# Designing a minibinder against a Streptococcus suis purine nucleoside phosphorylase

The target is the DeoD-type purine nucleoside phosphorylase from Streptococcus suis.

Target sequence: MIRIGSCGTVQPEIKVGDIIIVSGAVRDDGASQTYVNLKYPAVPDTFLLNYCIETAAENKYPYHIGICRSHDSFYIDNEDEINKFWAKCGVLGSDMETAALFTVGRLRGIKTASILNNVVAYEGDTADSIGDYADGESLTMVGERNEILTALEAFVRLEKR

Starting binder: MERPEEEVEFDDEDVTVSISLEVDEDGRQPVFFYFKRYDRYFIGIRDIETGTIIIFGVLDLNN

Modelled complex:
């Protein structure tokens, strides 16, 4: 199973439309905790991870490899402080589902990976930078295409293994 | 065989992505991918609320 979806970034080098190939997930979600203790790492299948990386590199998609944080969607007053903390830990971005996918997948013997399209600019004052361009597609649409193609190629490579 | 009604999300030289208009009781839609380079079909599900897609694998159309 390969997840493709959207994220926000906490690192300045990750631009809108860049994809993040998730090598591990911080388990700051409630869902994964119902299955196993937090000592259990949320990590992808190593071969799927490798095939995603190879695909993105070979096709020259803008990509990053690293840890993302999965959290529950809620309104919080200290979001900026939380983001600064995890940025200092080297976390690249945030979603809501990757940690549960990795955790449950491993417990059930299912090979998993996650690829995230960054749809939020780091500066926080750039929501108006996500839109149509005069020359064609928005950056988020380019990122969506790139994560889809990366996932499909990884499946083909896994099948041929 | 009758296929559920679907909407093409995009179609380019590499891939066609089609989303079923039928939504299950959990708010999920079947999603179909045609990877043109390999002449391969893939199936997944999309969460209607978040837009998140999970791709399960190759769809076998010969069965």
């Amino acid at each position: 199973m390969i997840r493709i979806g959207s994220c926000g970034t906490v690192q300045p080098e990750i631009k809108v439309g860049d994809i993040i190939i998730v090598s591990g997930a911080v388990r700051d979600d409630g869902a994964s905790q119902t299955y196993v203790n937090l000592k259990y790492p949320a990590v992808p299948d190593t071969f799927l991870l490798n095939y995603c990386i190879e695909t993105a590199a070979e096709n020259k998609y803008p990509y990053h490899i690293g840890i993302c944080r999965s959290h529950d969607s809620f309104y919080i007053d200290n979001e900026d402080e939380i983001n600064k903390f995890w940025a200092k830990c080297g976390v690249l971005g945030s979603d809501m589902e990757t940690a549960a996918l990795f955790t449950v997948g491993r417990l059930r013997g299912i090979k998993t990976a996650s690829i995230l399209n960054n749809v939020v600019a780091y500066e926080g004052d750039t929501a108006d930078s996500i839109g149509d361009y005069a020359d064609g597609e928005s950056l988020t649409m380019v990122g969506e295409r790139n994560e889809i193609l990366t996932a499909l190629e990884a499946f083909v490579r896994l099948e041929k293994r | 065989m009758e296929r559920p009604e679907e909407e093409v999300e995009f179609d380019d030289e590499d891939v066609t992505v089609s989303i079923s208009l039928e939504v299950d009781e959990d708010g999920r839609q079947p999603v179909f991918f045609y990877f043109k380079r390999y002449d391969r079909y893939f199936i997944g599900i999309r969460d209607i609320e978040t837009g998140t897609i999970i791709i399960f694998g190759v769809l076998d159309l010969n069965n």

All structures and binding effects here are computational predictions, not experimental measurements.

## The binder's sheet and the target's helix

The first variant changes the binder's E to I at position 2, F to I at position 10 and F to Y at position 35. In silico, it performs about as well as the starting design, which remains the running best. Y35 keeps the ring against target L152, E153 and V156, reaches L149 and adds a hydrogen bond to E153. However, binder F10 rested against target R145 and I148, while I10 only grazes I148. Position 2 has no stable contact either way. A gain and a loss may be cancelling.

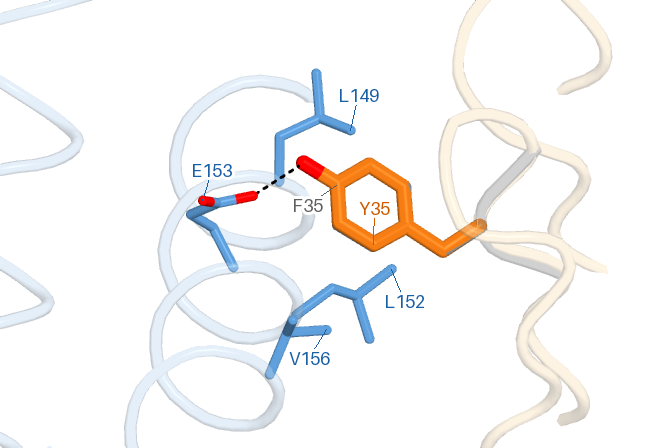
F to Y at position 35, with the old side chain gray, the new one orange and target L149, L152, E153 and V156 blue. In every panel, a dashed line is a polar contact in that particular model; the text goes by what most predictions agree on, which may be fewer bonds.

Pairing F to Y at position 35 with F to D at position 56 also comes out level with the start, and neither substitution is kept. Y35 again hydrogen bonds to target E153, and D56 meets target M1 as the phenylalanine did. The extra hydrogen bond brings no evident benefit in this combination.

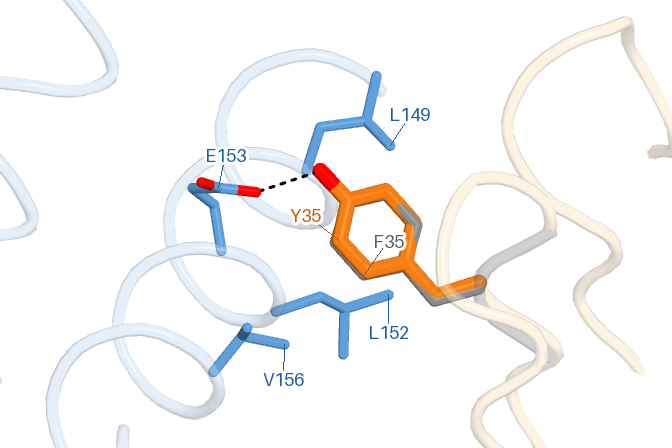
F to Y at position 35, beside target L149, L152, E153 and V156.

With T to D at position 16 and F to Y at position 42, the design underperforms in silico. Position 16 has no lasting target contact, and Y42 lies against target L152 and F155 just as F42 did, so the contacts leave the result unexplained. A hydroxyl may be unwelcome on this hydrophobic patch, or aspartate may suit the binder's strand less than threonine.

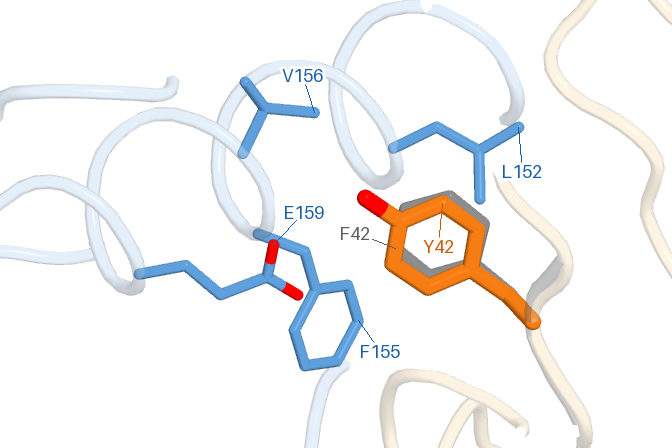
F to Y at position 42, near target L152, F155, V156 and E159.

Next come R to H at position 40, F to L at position 42 and G to I at position 57, which underperform by a wide margin. Binder R40 formed a salt bridge with target E159; the shorter, mostly neutral histidine sits against V156 instead. L42 still meets target L152 and F155, and position 57 still only brushes F155. Nearby, binder V58 gains target F155 while binder F56 loses target M1. The missing salt bridge is a plausible cause, though it is not isolated.

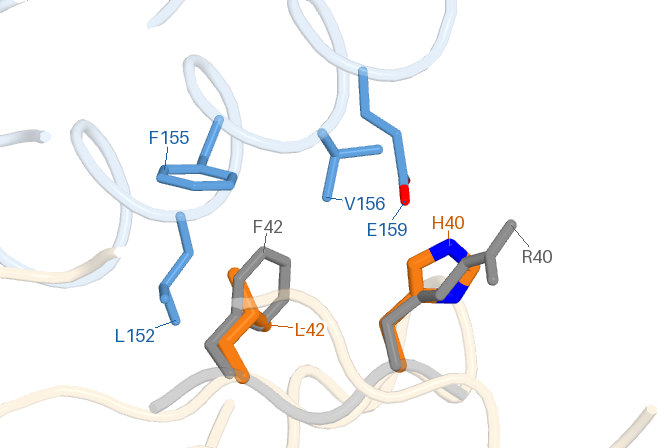
F to L at position 42 and R to H at position 40, with target L152, F155, V156 and E159.

A variant with F to W at position 35, T to K at position 52 and G to H at position 57 falls far below the running best. It cannot be placed reliably on the target, so there are no new contacts to interpret. All three side chains grow, and the lysine puts a positive charge where T52 touched target R3, so crowding or repulsion is possible.

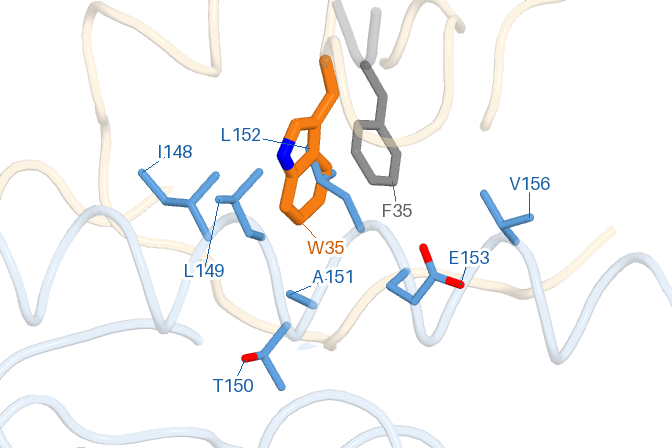
F to W at position 35, overlaid on the earlier design's pose, with target L149, L152, E153 and V156.

## Both sides of the binder's sheet

Changing F to I at position 10, F to L at position 42 and I to A at position 55 underperforms in silico. I10 keeps target R145 but loses I148, while L42 touches target A151, L152 and F155. A55 retains the backbone hydrogen bond to target I2 and the contact with F155. Binder I54 and V58 gain contacts, but D14, F33 and F35 lose theirs with target L149, L152 and E153, respectively. Shrinking three hydrophobic side chains together may loosen the fit against the helix.

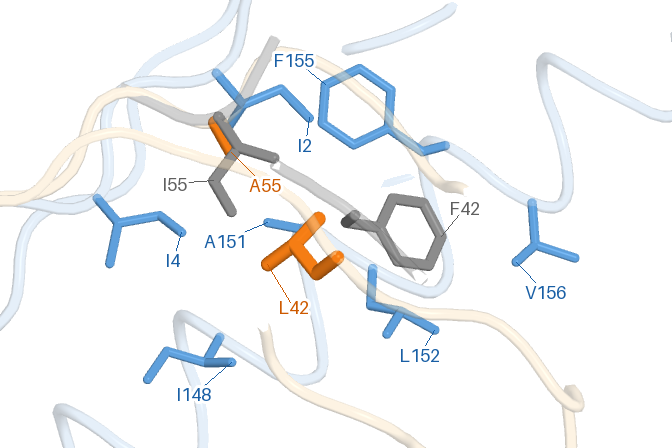
I to A at position 55 and F to L at position 42, among target I2, I4, A151, L152 and F155.

The combination of F to H at position 10, F to V at position 42 and I to W at position 54 also underperforms. W54 extends beyond target M1 to R3 and E97. Meanwhile, H10 gives up target I148 and only skims R145, and V42 keeps target L152 without reaching F155. The lost hydrophobic contacts probably outweigh anything the tryptophan adds.

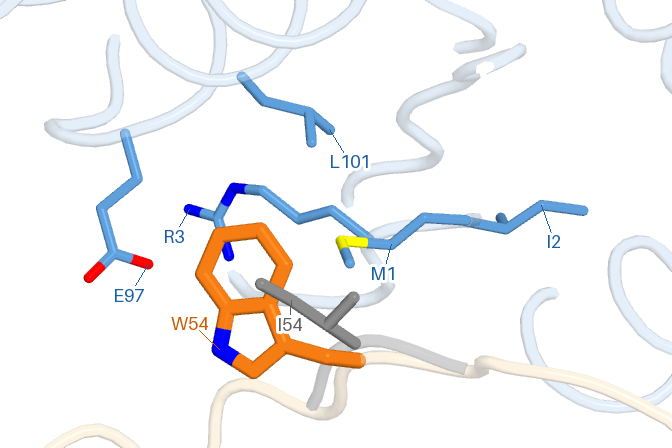
I to W at position 54, with target M1, R3, E97 and L101.

Substituting E to S at position 6 and F to I at position 10 outperforms the start in silico, giving a new running best. The contacts do not show why: position 6 has no stable partner before or after, and I10 touches target R145 and I148 more lightly than F10 did. Serine might help through the binder's fold or overall charge, but neither substitution is tested alone. Both carry forward.

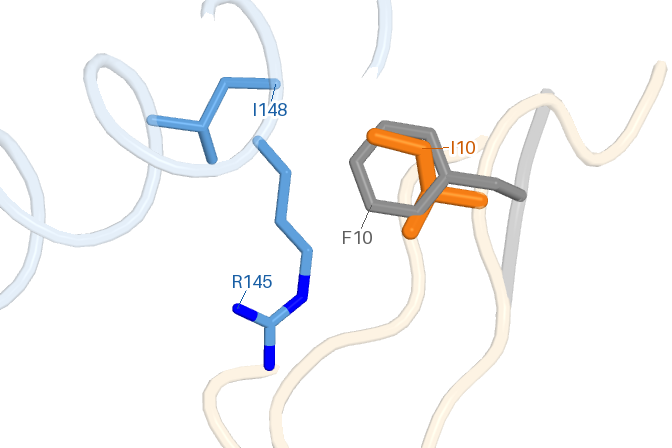
F to I at position 10, beside target R145 and I148.

## The paired strands and the neighbouring helix

On that background, the next variant makes F to Y at position 35, I to K at position 53 and I to Y at position 54. It outperforms the running best in silico and replaces it, so all three are kept.

K53 preserves the backbone hydrogen bond and packing with target I4 and adds a salt bridge to E144. Lysine suits such a site because its hydrocarbon stem can lie against a hydrophobic residue while its tip reaches an acid. Where I54 touched only target M1, Y54 also covers R3 and L101 and hydrogen bonds to E97. Y35 adds its hydrogen bond to target E153. Around them, binder T52 leaves target E97 and bonds to the backbone of I4, binder I55 gains contact with that same isoleucine, and binder E9 ends up near the like-charged target E144. This variant alone cannot apportion the credit.

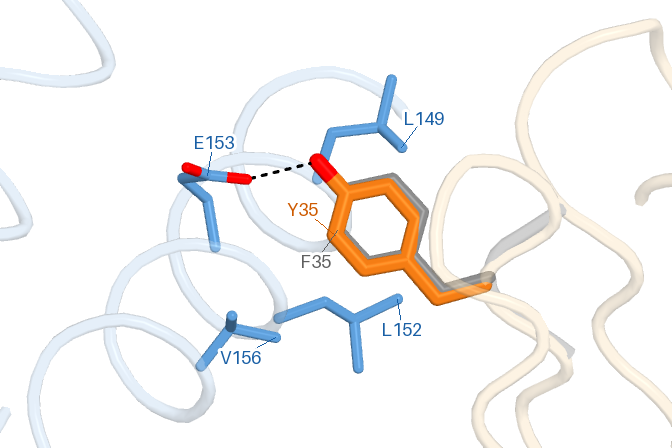
F to Y at position 35, facing target L149, L152, E153 and V156.

Making Y to L at position 35 and Y to I at position 54 leaves performance essentially unchanged, and the running best keeps its tyrosines. L35 touches only target L152 and I54 only target M1, so the tyrosines' hydrogen bonds to E153 and E97 are gone. Binder T52 also loses its bonds to target R3 and I4, settling against G5. That so much can go at no clear cost points to K53 as the likelier source of the previous gain.

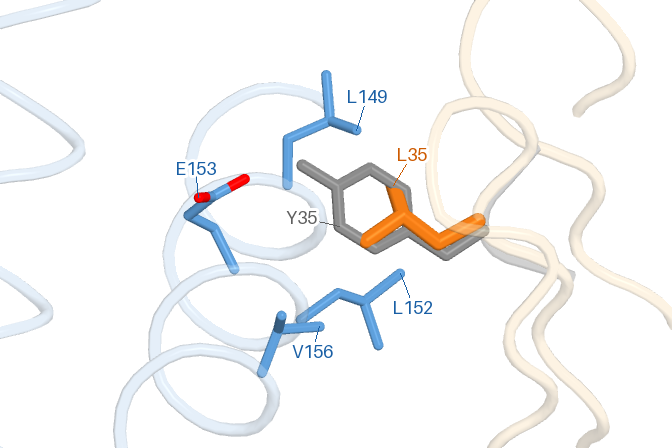
Y to L at position 35, with target L149, L152, E153 and V156.

Together, E to L at position 7, F to Y at position 42 and K to I at position 53 underperform heavily. I53 holds on to target I4 but cannot form the salt bridge with E144, which binder L7 merely brushes. Y42 gains a hydrogen bond to target E159, while binder D14 and Y35 lose target L149. The broken salt bridge is a likely contributor, although Y42 has also appeared in an earlier underperforming variant.

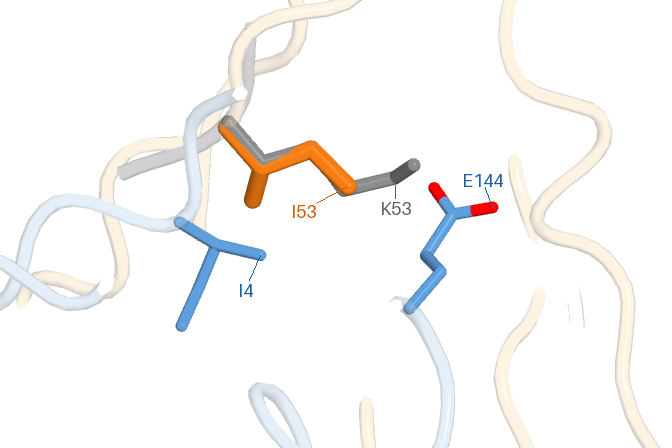
K to I at position 53, with target I4 and E144.

A large drop in silico also follows Q to H at position 29 with K to I at position 53. Position 29 makes no consistent target contact in either form, while I53 again keeps target I4 and loses E144. Binder T52 regains target E97 and binder E9 no longer sits close to E144, yet neither compensates. This strengthens the case for the lysine, though H29 could be affecting the binder's fold.

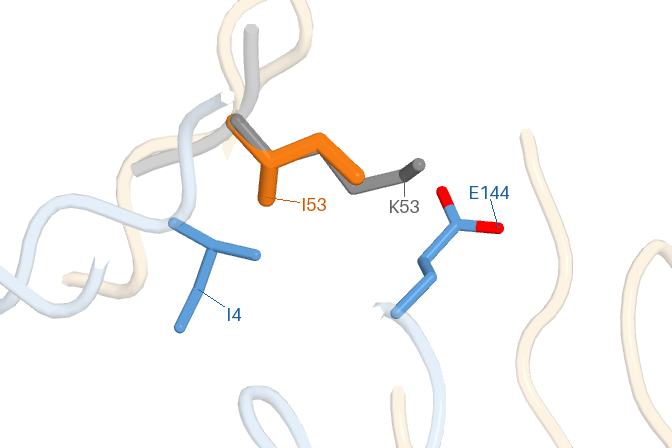
K to I at position 53, beside target I4 and E144.

## Loops and charged residues around the rim

The variant carrying D to S at position 14, R to K at position 37 and K to I at position 53 underperforms the running best. S14 makes a hydrogen bond to target R145 in place of a salt bridge, while K37 forms a salt bridge with target E153, which R37 hardly reached. I53 retains only its backbone bond to target I4, and binder Y54 loses its bond to target E97. The new charge pair apparently does not make up for those removed.

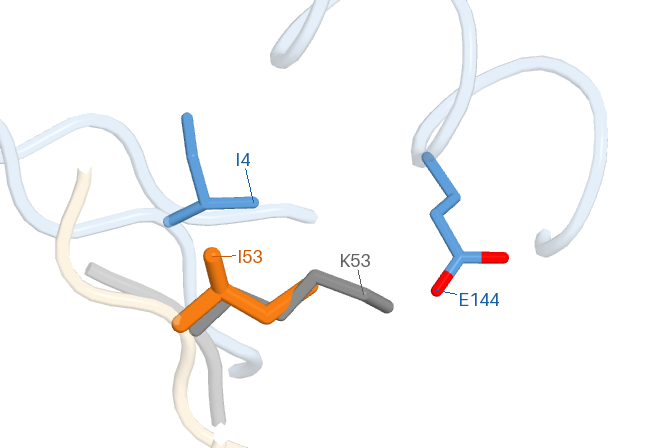
K to I at position 53, shown with target I4 and E144.

Introducing Y to W at position 38, R to N at position 40 and T to W at position 52 likewise underperforms in silico. W38 still hydrogen bonds to target E153 and touches V156, but neutral N40 loses the salt bridge to target E159. W52 leans on target E97, giving up threonine's hydrogen bonds to R3 and the I4 backbone. Binder R37 picks up a salt bridge with target E153. Since the T52 bonds were lost earlier at no clear cost, suspicion falls more on losing R40 or on the added bulk.

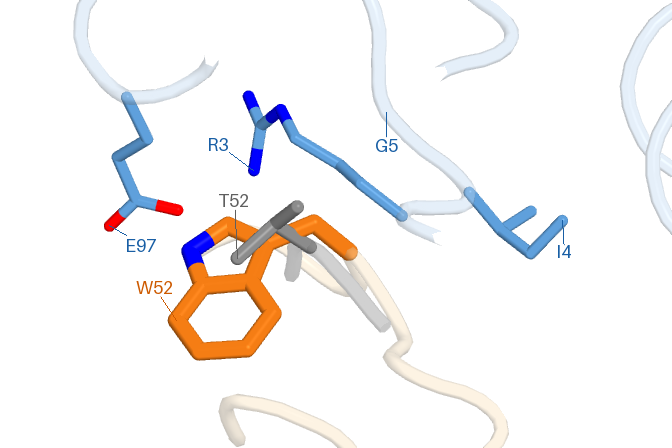
T to W at position 52, near target R3, I4, G5 and E97.

With E to L at position 9, Y to K at position 54 and G to D at position 57, the design again underperforms. L9 removes an acid from beside target E144, but D57 places one near target E159. K54 keeps only target M1, losing R3, L101 and E97, and binder K53 no longer rests against target I4. Isoleucine at position 54 was tolerated with equally limited contact, so charge may be the problem, either at D57 or from a lysine near target R3.

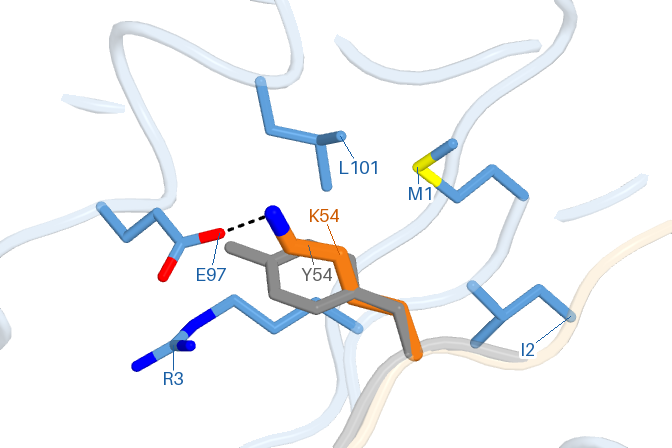
Y to K at position 54, with target M1, R3, E97 and L101.

Combining K to I at position 53 with F to D at position 56 underperforms in silico. I53 keeps the backbone bond to target I4 but loses the packing there and the salt bridge to E144. D56 only skims target M1 and F155, and binder Y54 loses its hydrogen bond to target E97. D56 was tolerated earlier alongside Y35, making the missing lysine the more probable cause.

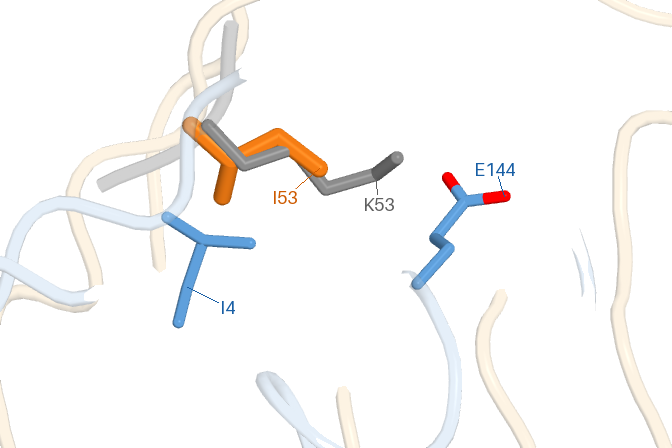
K to I at position 53, next to target I4 and E144.

## The whole interface

The best design overall carries E to S at position 6, F to I at position 10, F to Y at position 35, I to K at position 53 and I to Y at position 54. It outperforms the start in silico, and its interface is predicted with confidence.

Final binder: MERPESEVEIDDEDVTVSISLEVDEDGRQPVFFYYKRYDRYFIGIRDIETGTKYIFGVLDLNN

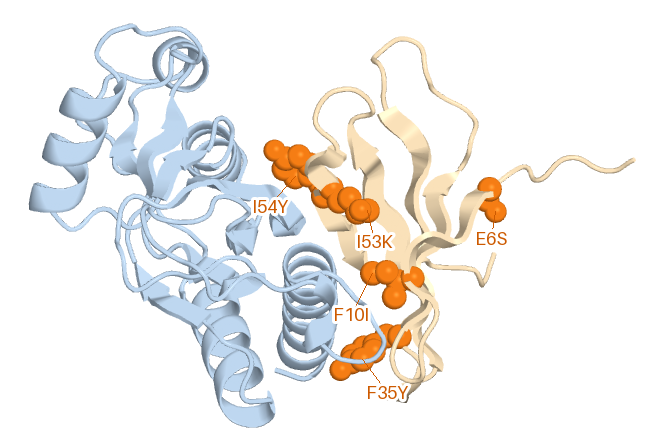
The final complex, with the target pale blue, the binder pale orange and side chains that differ from the start as orange spheres.

The predictions favor a binder that pairs its backbone with target I2 and I4 through positions 55 and 53, and covers target I148, L149, L152 and F155 with hydrophobic side chains such as V15, V17, F33, F42 and I55. The clearest preference is lysine at position 53, within reach of target E144: every variant that removes it underperforms, though always alongside other substitutions. More tentatively, the predictions favor keeping arginine at 40 opposite target E159, phenylalanine at 42, and the acids at 12 and 14 beside target R145.

Positions 35 and 54 look more forgiving, accepting either two tyrosines or leucine and isoleucine, and isoleucine can serve at 10. The changes to avoid, judging from the combinations tried, are replacing glycine at 57 with bulky or acidic residues, enlarging threonine at 52, shrinking several hydrophobic side chains at once, and giving up the salt bridges to target E144 or E159 for polar contacts elsewhere.